A nanobody against a bacterial BRCT domain-containing protein

The surface that this nanobody covers on its target, a BRCT domain-containing protein from Pseudomonadota, consists mainly of one helix and the loop that follows it. The helix presents several glutamates, a tyrosine and small polar side chains, and the loop adds a glycine and a threonine. All structures here are computed, and every gain or loss of binding is a prediction, with no measurement behind it.

Target sequence: MTKSYLLVFSDKTGTKDEVKLALNKMTKVKTWRTDMPNCFYVISDNSAQELYEEFTSIRGTSGRFLFAETASNRQGLLPSDTWYLLKNKKLKSKET

Starting nanobody: QVQLQESGGGLVQAGGSLRLSCAASGSISGITFRGWYRQAPGKQRELLASITSLSIINYADSVKDRFTISRDNAKNTVYLQINSLKPEDTAVYYCNSAKTGGSGDPTTYWGQGTQVTVSS

This is the structural model for those sequences.
Amino acid sequence: MTKSYLLVFSDKTGTKDEVKLALNKMTKVKTWRTDMPNCFYVISDNSAQELYEEFTSIRGTSGRFLFAETASNRQGLLPSDTWYLLKNKKLKSKET
Amino acid sequence: QVQLQESGGGLVQAGGSLRLSCAASGSISGITFRGWYRQAPGKQRELLASITSLSIINYADSVKDRFTISRDNAKNTVYLQINSLKPEDTAVYYCNSAKTGGSGDPTTYWGQGTQVTVSS
């Protein structure tokens, strides 16, 4: 079952670019977006525990972070592409 | 409380090998992460290799062809085999573990470090 997650993290966990690289290495991450300094939206078929273990293996233990699954009871002020990702659990297709 | 004890460091010629060990004792249930870092003088501490409770293994790109992490669950020990050593590998090597915090905060543990010195 494909799920959407928030990943929030402390500065000690890494820079935004370092976290992007980590997510791109993760076999358990299908895709992601980011719209804020210390937050990613992460799509995965895996549990929060499995995401935690793979992410920790890459970033280590010097900072704090949380993977929290989102459900339909969520609301905010976000770009339309981020809402598309959260609702559909995939990136919006681009025509070329 | 978890206690971590590193061993196996020392002086070695370039091209040589060492096996580092990290024995864990105390209240070790709930450990989800075991890893090895190193820190050379004037440099930041660097994560080299890790193994998790789900058997996920990761290596830093700088070492992944030369270093191998393994564990012996019966001895609560992780190992780092470090081969084809170069003078640039000279550093203090640290063992690290983390538990899932249960109530939110992770608890992390560090060993005292073991010196690896590679002579040319």

Residues are numbered sequentially along each chain, without an antibody numbering scheme. At the start, the binder's CDR1 places Thr32 against target Tyr52 and Phe33 over the end of the helix. CDR2 runs along target Glu50, Glu53, Glu54, Ser57 and Ile58, while CDR3 and framework Tyr37 meet target Thr61. Each step makes one or more edits to the template, meaning the best design so far, and is judged against it.

The first step, A98Q in CDR3, leaves predicted affinity about the same. The binder's Ala98 packs against target Thr61, and the longer glutamine keeps that contact while reaching target Tyr52 with a hydrogen bond. Meanwhile, binder Thr32 stops packing on the same tyrosine, so the gain and loss may offset each other. The template is unchanged.

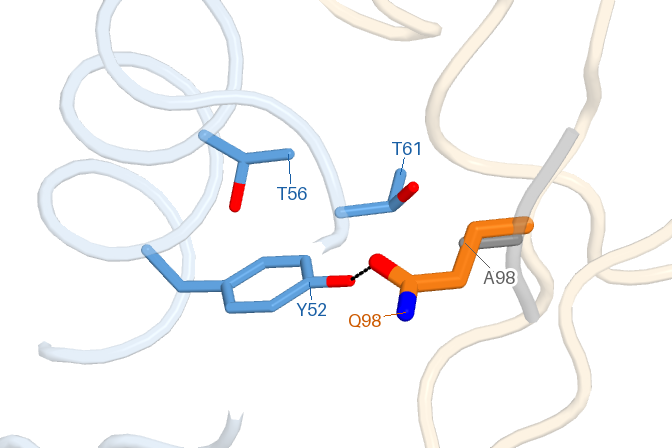
A98Q beside target Tyr52, Thr56 and Thr61, with the old side chain in gray, the new one in orange and target residues in blue. Dashes in these pictures mark polar contacts in a single prediction; some don't hold up in repeat predictions, and the text doesn't count them.

T52V, in CDR2, is neither favored nor disfavored by the calculation. Valine has threonine's shape without its hydroxyl, so it gives up a hydrogen bond to target Glu53 but packs against both Glu53 and Ser57. Binder Tyr59 gains a backbone hydrogen bond to target Lys25, and binder Asp61 a salt bridge with it. In exchange, the binder loses the Ser53 backbone bond to Glu53, the packing of Leu54 on Glu50 and that of Thr32 on Tyr52. This looks like an even trade, and the threonine stays.

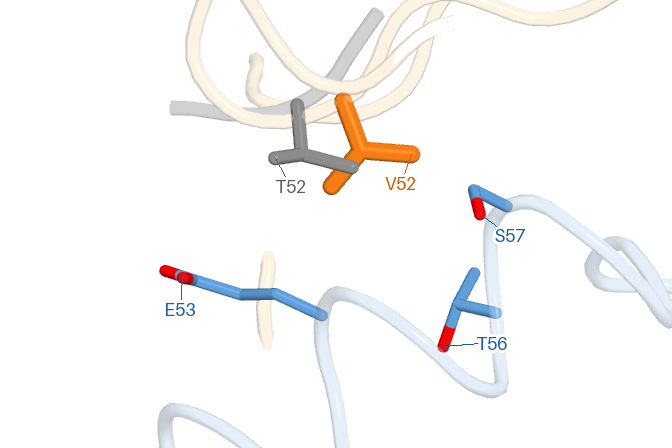
T52V with target Glu53, Thr56 and Ser57.

With F33Y, in CDR1, the modelled interface deteriorates. The binder's Phe33 lies across target Thr56, Ser57, Gly60 and Thr61, where small residues let a flat ring approach closely. The tyrosine variant cannot be placed on the target with confidence, so its contacts are unknown. One possibility is that the added hydroxyl finds neither room nor a partner.

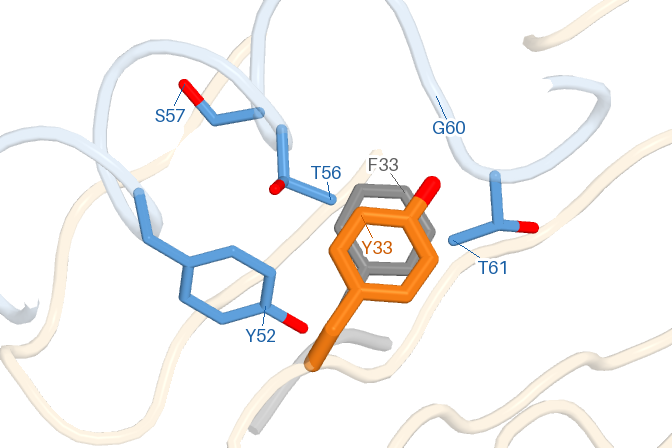
F33Y with target Tyr52, Thr56, Ser57, Gly60 and Thr61.

D105Y, in CDR3, is predicted to weaken binding. The binder's Asp105 has no consistent contact with the target, and replacing its charge with an aromatic ring leaves the binding mode uncertain. The contacts offer no explanation.

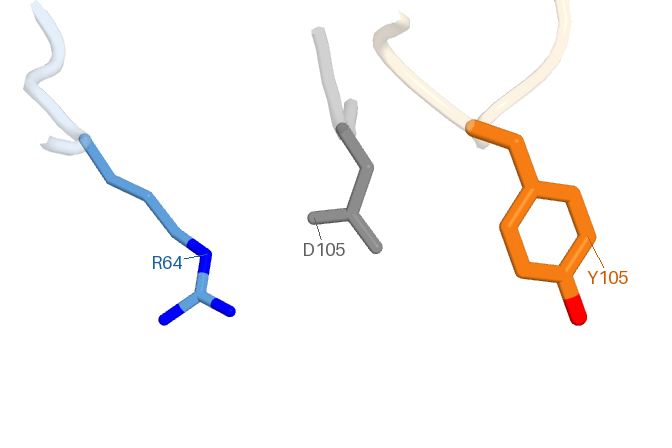
D105Y with target Arg64.

The CDR1 pair T32Y+F33N gives a poorer predicted binder. In the template, Thr32 hydrogen-bonds to and packs against target Tyr52, and Phe33 covers the end of the helix. The edits put a bulky ring in place of the small residue and a short amide in place of the ring. No reliable complex emerges, and either edit could be responsible.

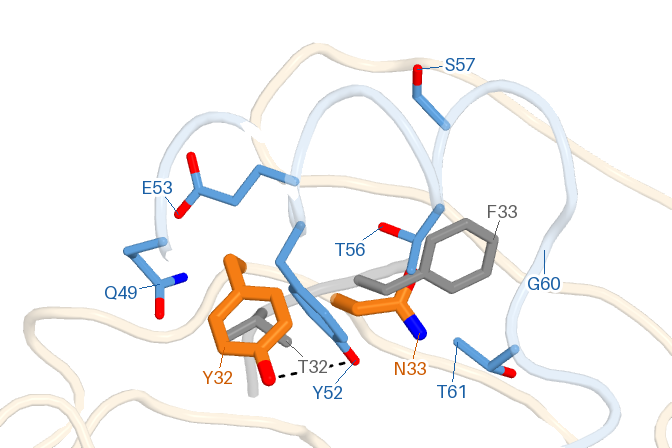
T32Y+F33N with target Tyr52, Thr56, Ser57, Gly60 and Thr61.

D105E is disfavored by the calculation. Glutamate keeps the charge of the binder's aspartate and adds only a methylene group, yet the variant has no well-defined position on the target. Since tyrosine also fares worse here, Asp105 may help shape CDR3, although no contact with the target shows this.

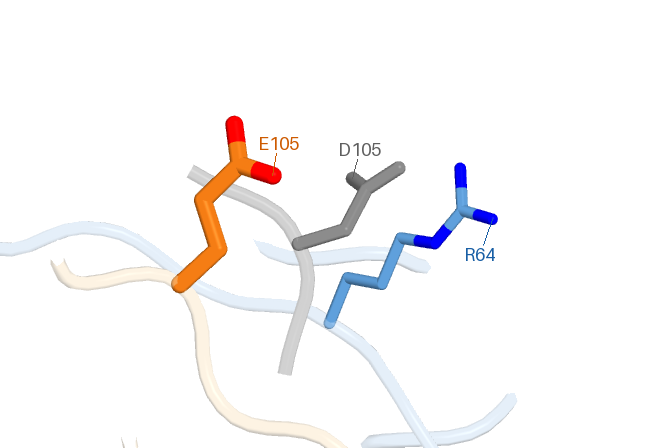
D105E laid onto the template's pose, with target Arg64.

Predicted affinity falls with L54V, in CDR2. The binder's Leu54 packs against target Glu50 and Glu53, and its backbone hydrogen-bonds to Glu53. Although glutamate ends in a charge, its methylene groups offer a surface for nonpolar packing. The shorter valine, branched next to the backbone, may fit that surface less well, but its model is too uncertain to tell.

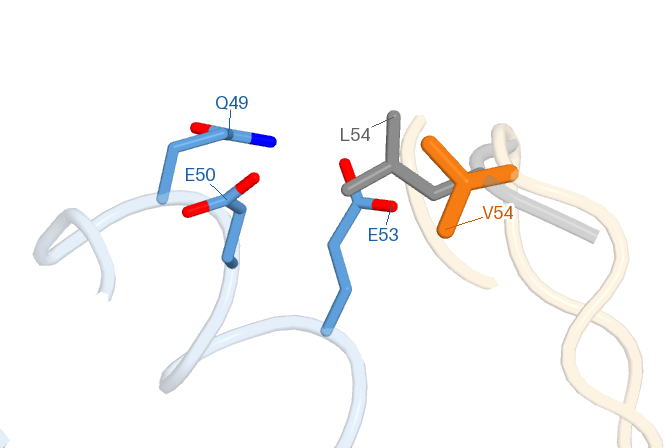
L54V with target Gln49, Glu50 and Glu53.

T52P+L54S, also in CDR2, is predicted to weaken binding. Both original residues hydrogen-bond to and pack against target Glu53. Proline removes a hydroxyl and constrains the backbone, while serine removes most of leucine's nonpolar surface. The variant lacks a dependable binding mode, and the two effects cannot be separated.

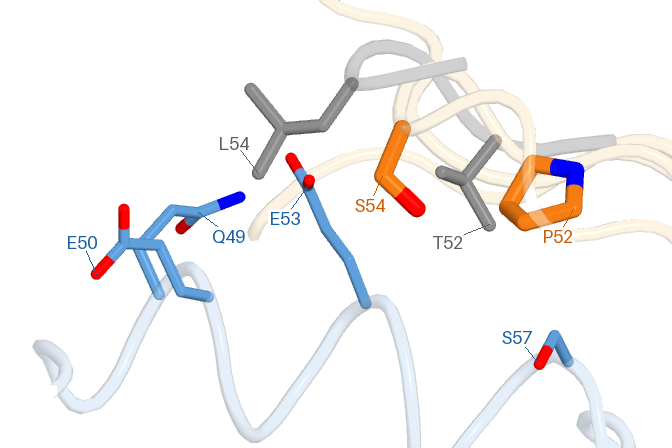
T52P+L54S with target Gln49, Glu50, Glu53 and Ser57.

T32I makes the nanobody a poorer predicted binder. Isoleucine keeps the branching of the binder's Thr32, but it is larger and has no side-chain group that can hydrogen-bond to target Tyr52. With no trustworthy model of the complex, both bulk and lost polarity are possible causes.

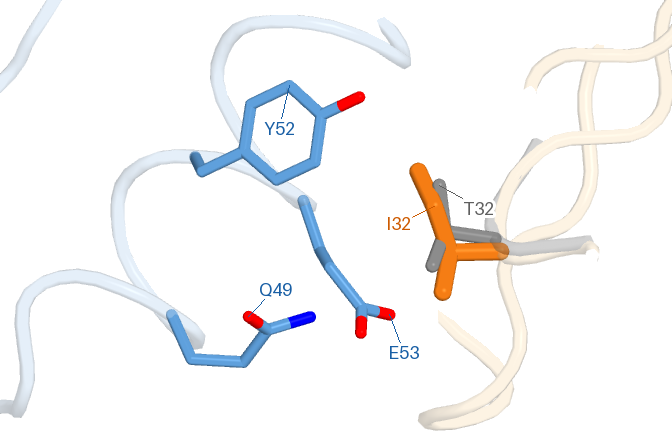
T32I with target Gln49, Tyr52 and Glu53.

With T32V, the modelled interface deteriorates. The nanobody's placement is again unresolved, but this comparison is more informative, because valine is nearly the size of threonine. The feature missing from both valine and isoleucine is the hydroxyl, which suggests that the hydrogen bond to target Tyr52 matters.

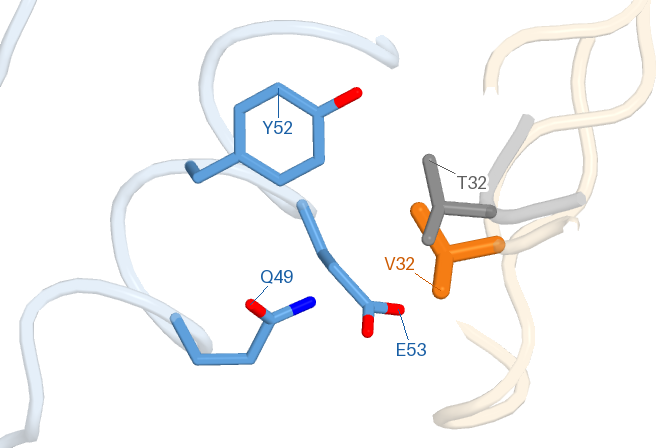
T32V with target Gln49, Tyr52 and Glu53.

The calculation disfavors K99V, in CDR3. The binder's Lys99 only grazes target Tyr52, and exchanging this long, charged side chain for a short, nonpolar one yields no convincing complex. So slight a contact does not account for the result.

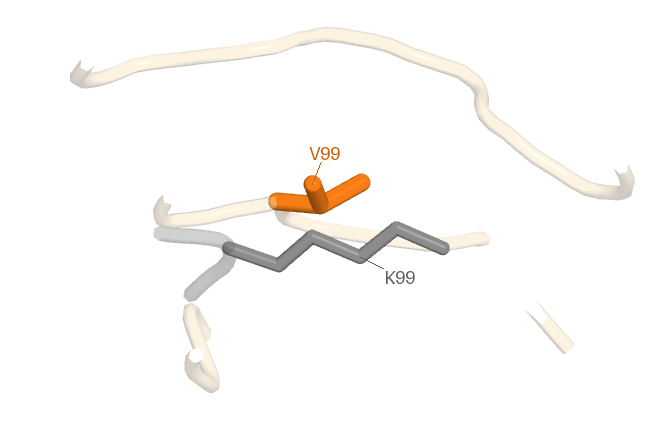
K99V, with no target residue close enough to be drawn.

F33K lowers predicted affinity. Lysine puts a flexible, charged chain where the binder's ring covers target Thr56, Ser57, Gly60 and Thr61, none of which offers an opposite charge. Its own contacts cannot be established. Taken with F33Y, the result suggests that this patch prefers a wholly nonpolar ring.

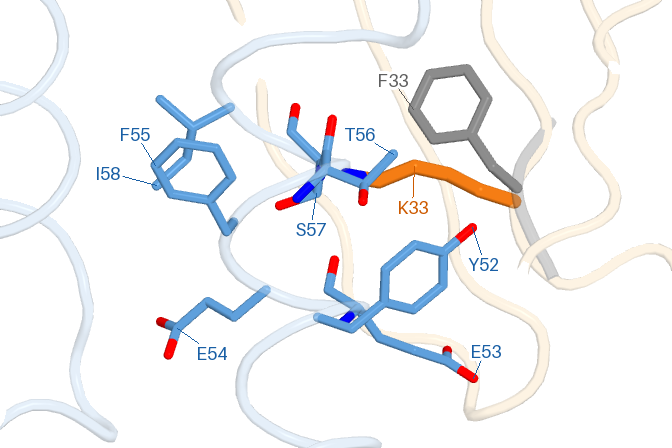
F33K laid onto the template's pose, with target Tyr52, Glu53, Thr56 and Ser57.

L54Y is a poorer predicted binder than the template. A rigid phenol replaces the leucine that rests on target Glu50 and Glu53, and the calculation settles on no clear arrangement of the two proteins. Since the smaller valine is also disfavored, the site may depend on leucine's particular size and shape.

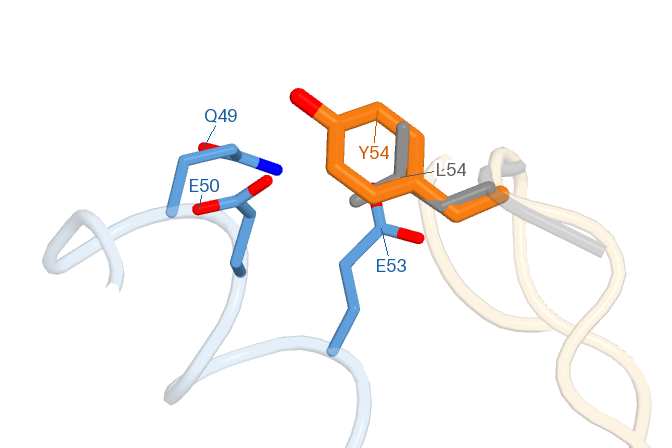
L54Y with target Gln49, Glu50 and Glu53.

For the CDR2 pair L54F+I56W, predicted affinity falls. In the template, Leu54 and Ile56 together cover target Glu50, Glu53 and Glu54. Two large rings so close together might crowd each other or the helix, but the variant's geometry is unreliable. Because other replacements of Leu54 fare worse on their own, this step says little about tryptophan at position 56.

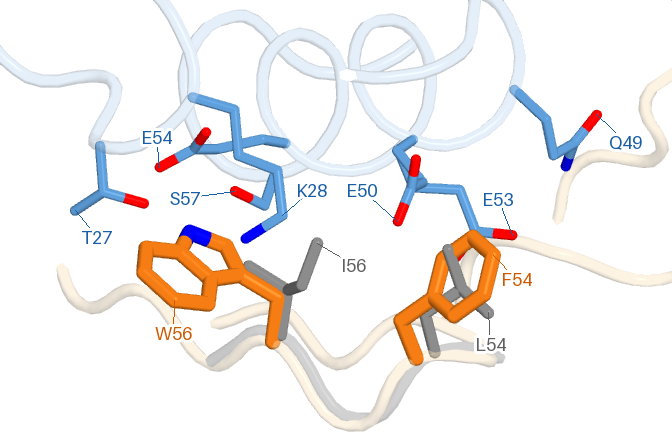
L54F+I56W with target Lys28, Glu50, Glu53 and Glu54.

With I56F, the modelled interface improves greatly. The binder's Ile56 packs against target Glu53 and Glu54, and phenylalanine keeps those contacts while extending to Glu50 and to Lys28 in a neighboring loop. Binder Leu54 also gains packing on target Gln49. The broad ring probably covers the aliphatic parts of these long, charged side chains better than isoleucine can. As the only edit, it takes the credit, and this design becomes the template.

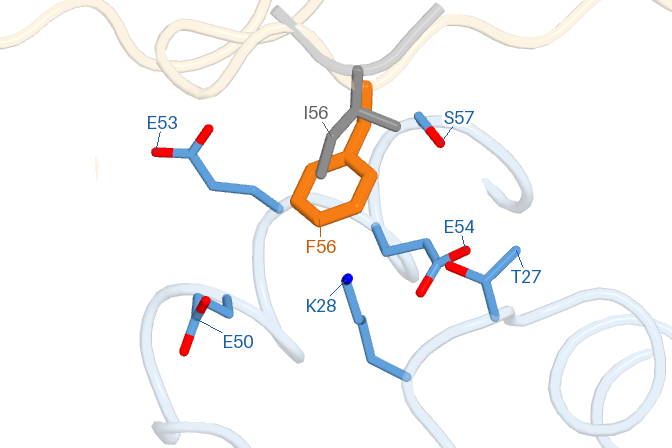
I56F with target Lys28, Glu50, Glu53 and Glu54.

A98L+T108V, in CDR3, is predicted to strengthen binding. Leucine keeps alanine's contact with target Thr61 using a larger side chain, and valine packs against Thr61 where the binder's Thr108 hardly reached it. Framework Tyr37 loses its hydrogen bond to the Thr61 backbone. A fuller nonpolar surround for the target threonine plausibly outweighs that loss, although the share of each edit is unknown. Both join Phe56 in the template.

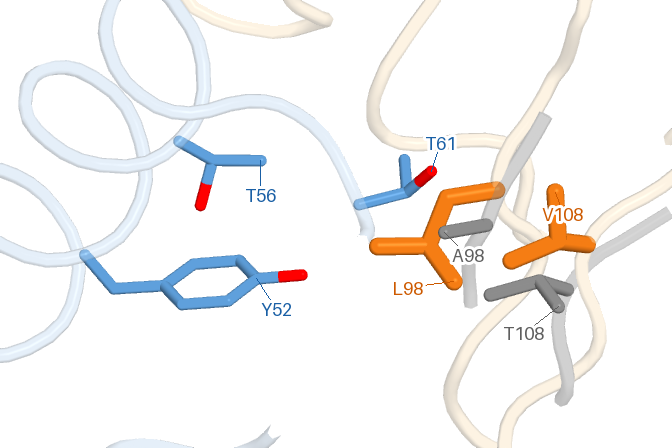
A98L+T108V with target Tyr52, Thr56 and Thr61.

F56Y+V108T is strongly disfavored by the calculation. Tyrosine packs against the same target residues as phenylalanine, namely Lys28, Glu50, Glu53 and Glu54, and the restored threonine trades valine's packing on target Thr61 for a hydrogen bond. Each edit brings a hydroxyl to a nonpolar contact, where shedding water may cost more than any new bond repays. The contacts alone do not explain so large a drop or show which edit causes it. The template keeps Phe56 and Val108.

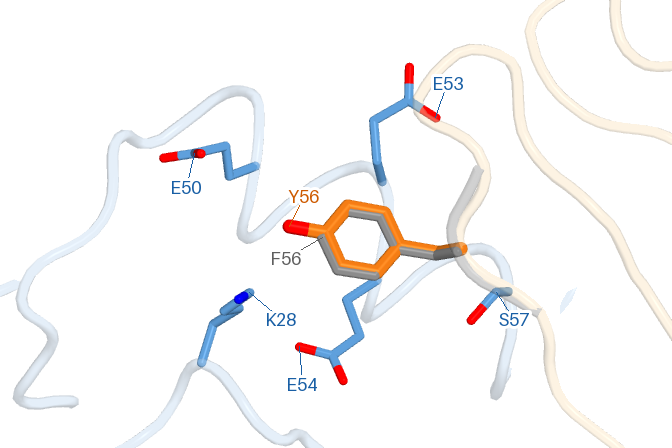
F56Y, one edit of the pair, with target Lys28, Glu50, Glu53 and Glu54.

Predicted affinity rises with T100N, in CDR3. The binder's Thr100 only brushes target Tyr52, whereas asparagine both hydrogen-bonds to it and packs against it. The amide extends farther than threonine's hydroxyl, which probably lets it engage the tyrosine. Unlike in the A98Q step, no other contact is lost in return. The edit is carried forward.

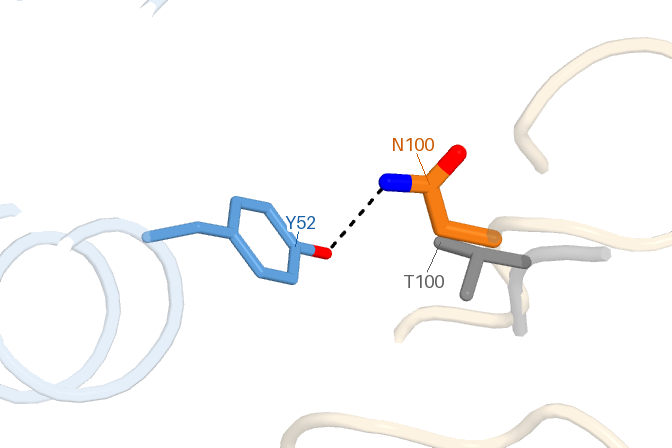
T100N with target Tyr52.

The best design overall carries I56F+A98L+T108V+T100N. It is a far better predicted binder than the starting nanobody, and its interface is modelled with confidence.

Final nanobody: QVQLQESGGGLVQAGGSLRLSCAASGSISGITFRGWYRQAPGKQRELLASITSLSFINYADSVKDRFTISRDNAKNTVYLQINSLKPEDTAVYYCNSLKNGGSGDPTVYWGQGTQVTVSS

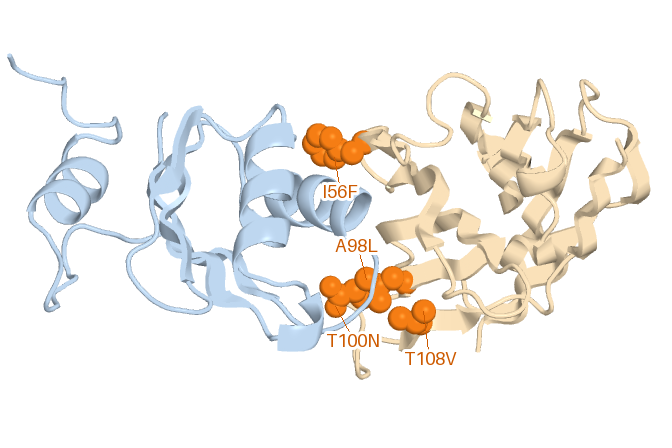
The whole final complex, with the target in pale blue, the binder in pale orange and the side chains that differ from the start as orange spheres.

On this target, the predictions favor nonpolar packing over a polar surface, held in place by particular hydrogen bonds. Along the helix, they favor phenylalanine at binder position 56, across target Lys28, Glu50, Glu53 and Glu54, and leucine at 54, against Gln49, Glu50 and Glu53. Phenylalanine at 33 suits the patch from target Thr56 to Thr61, and Leu98 and Val108 are favored as a pair around Thr61.

The preferred polar partners for target Tyr52 are threonine at binder position 32 and asparagine at 100. Binder Thr52 and Ser53 hydrogen-bond to target Glu53, though valine does about as well at 52. Binder Ser50 and Asn58 bond to the backbone of target Ser57, Asn58 and the Tyr59 backbone to target Lys25, and Asn96 to target Thr61, but no step tests these positions directly.

The predictions argue against removing the hydroxyl at binder position 32, placing tyrosine or lysine at 33, exchanging Leu54 for valine or tyrosine, and adding hydroxyls at 56 and 108 together. They also favor leaving Lys99 and Asp105 in place, even though neither makes much contact with the target.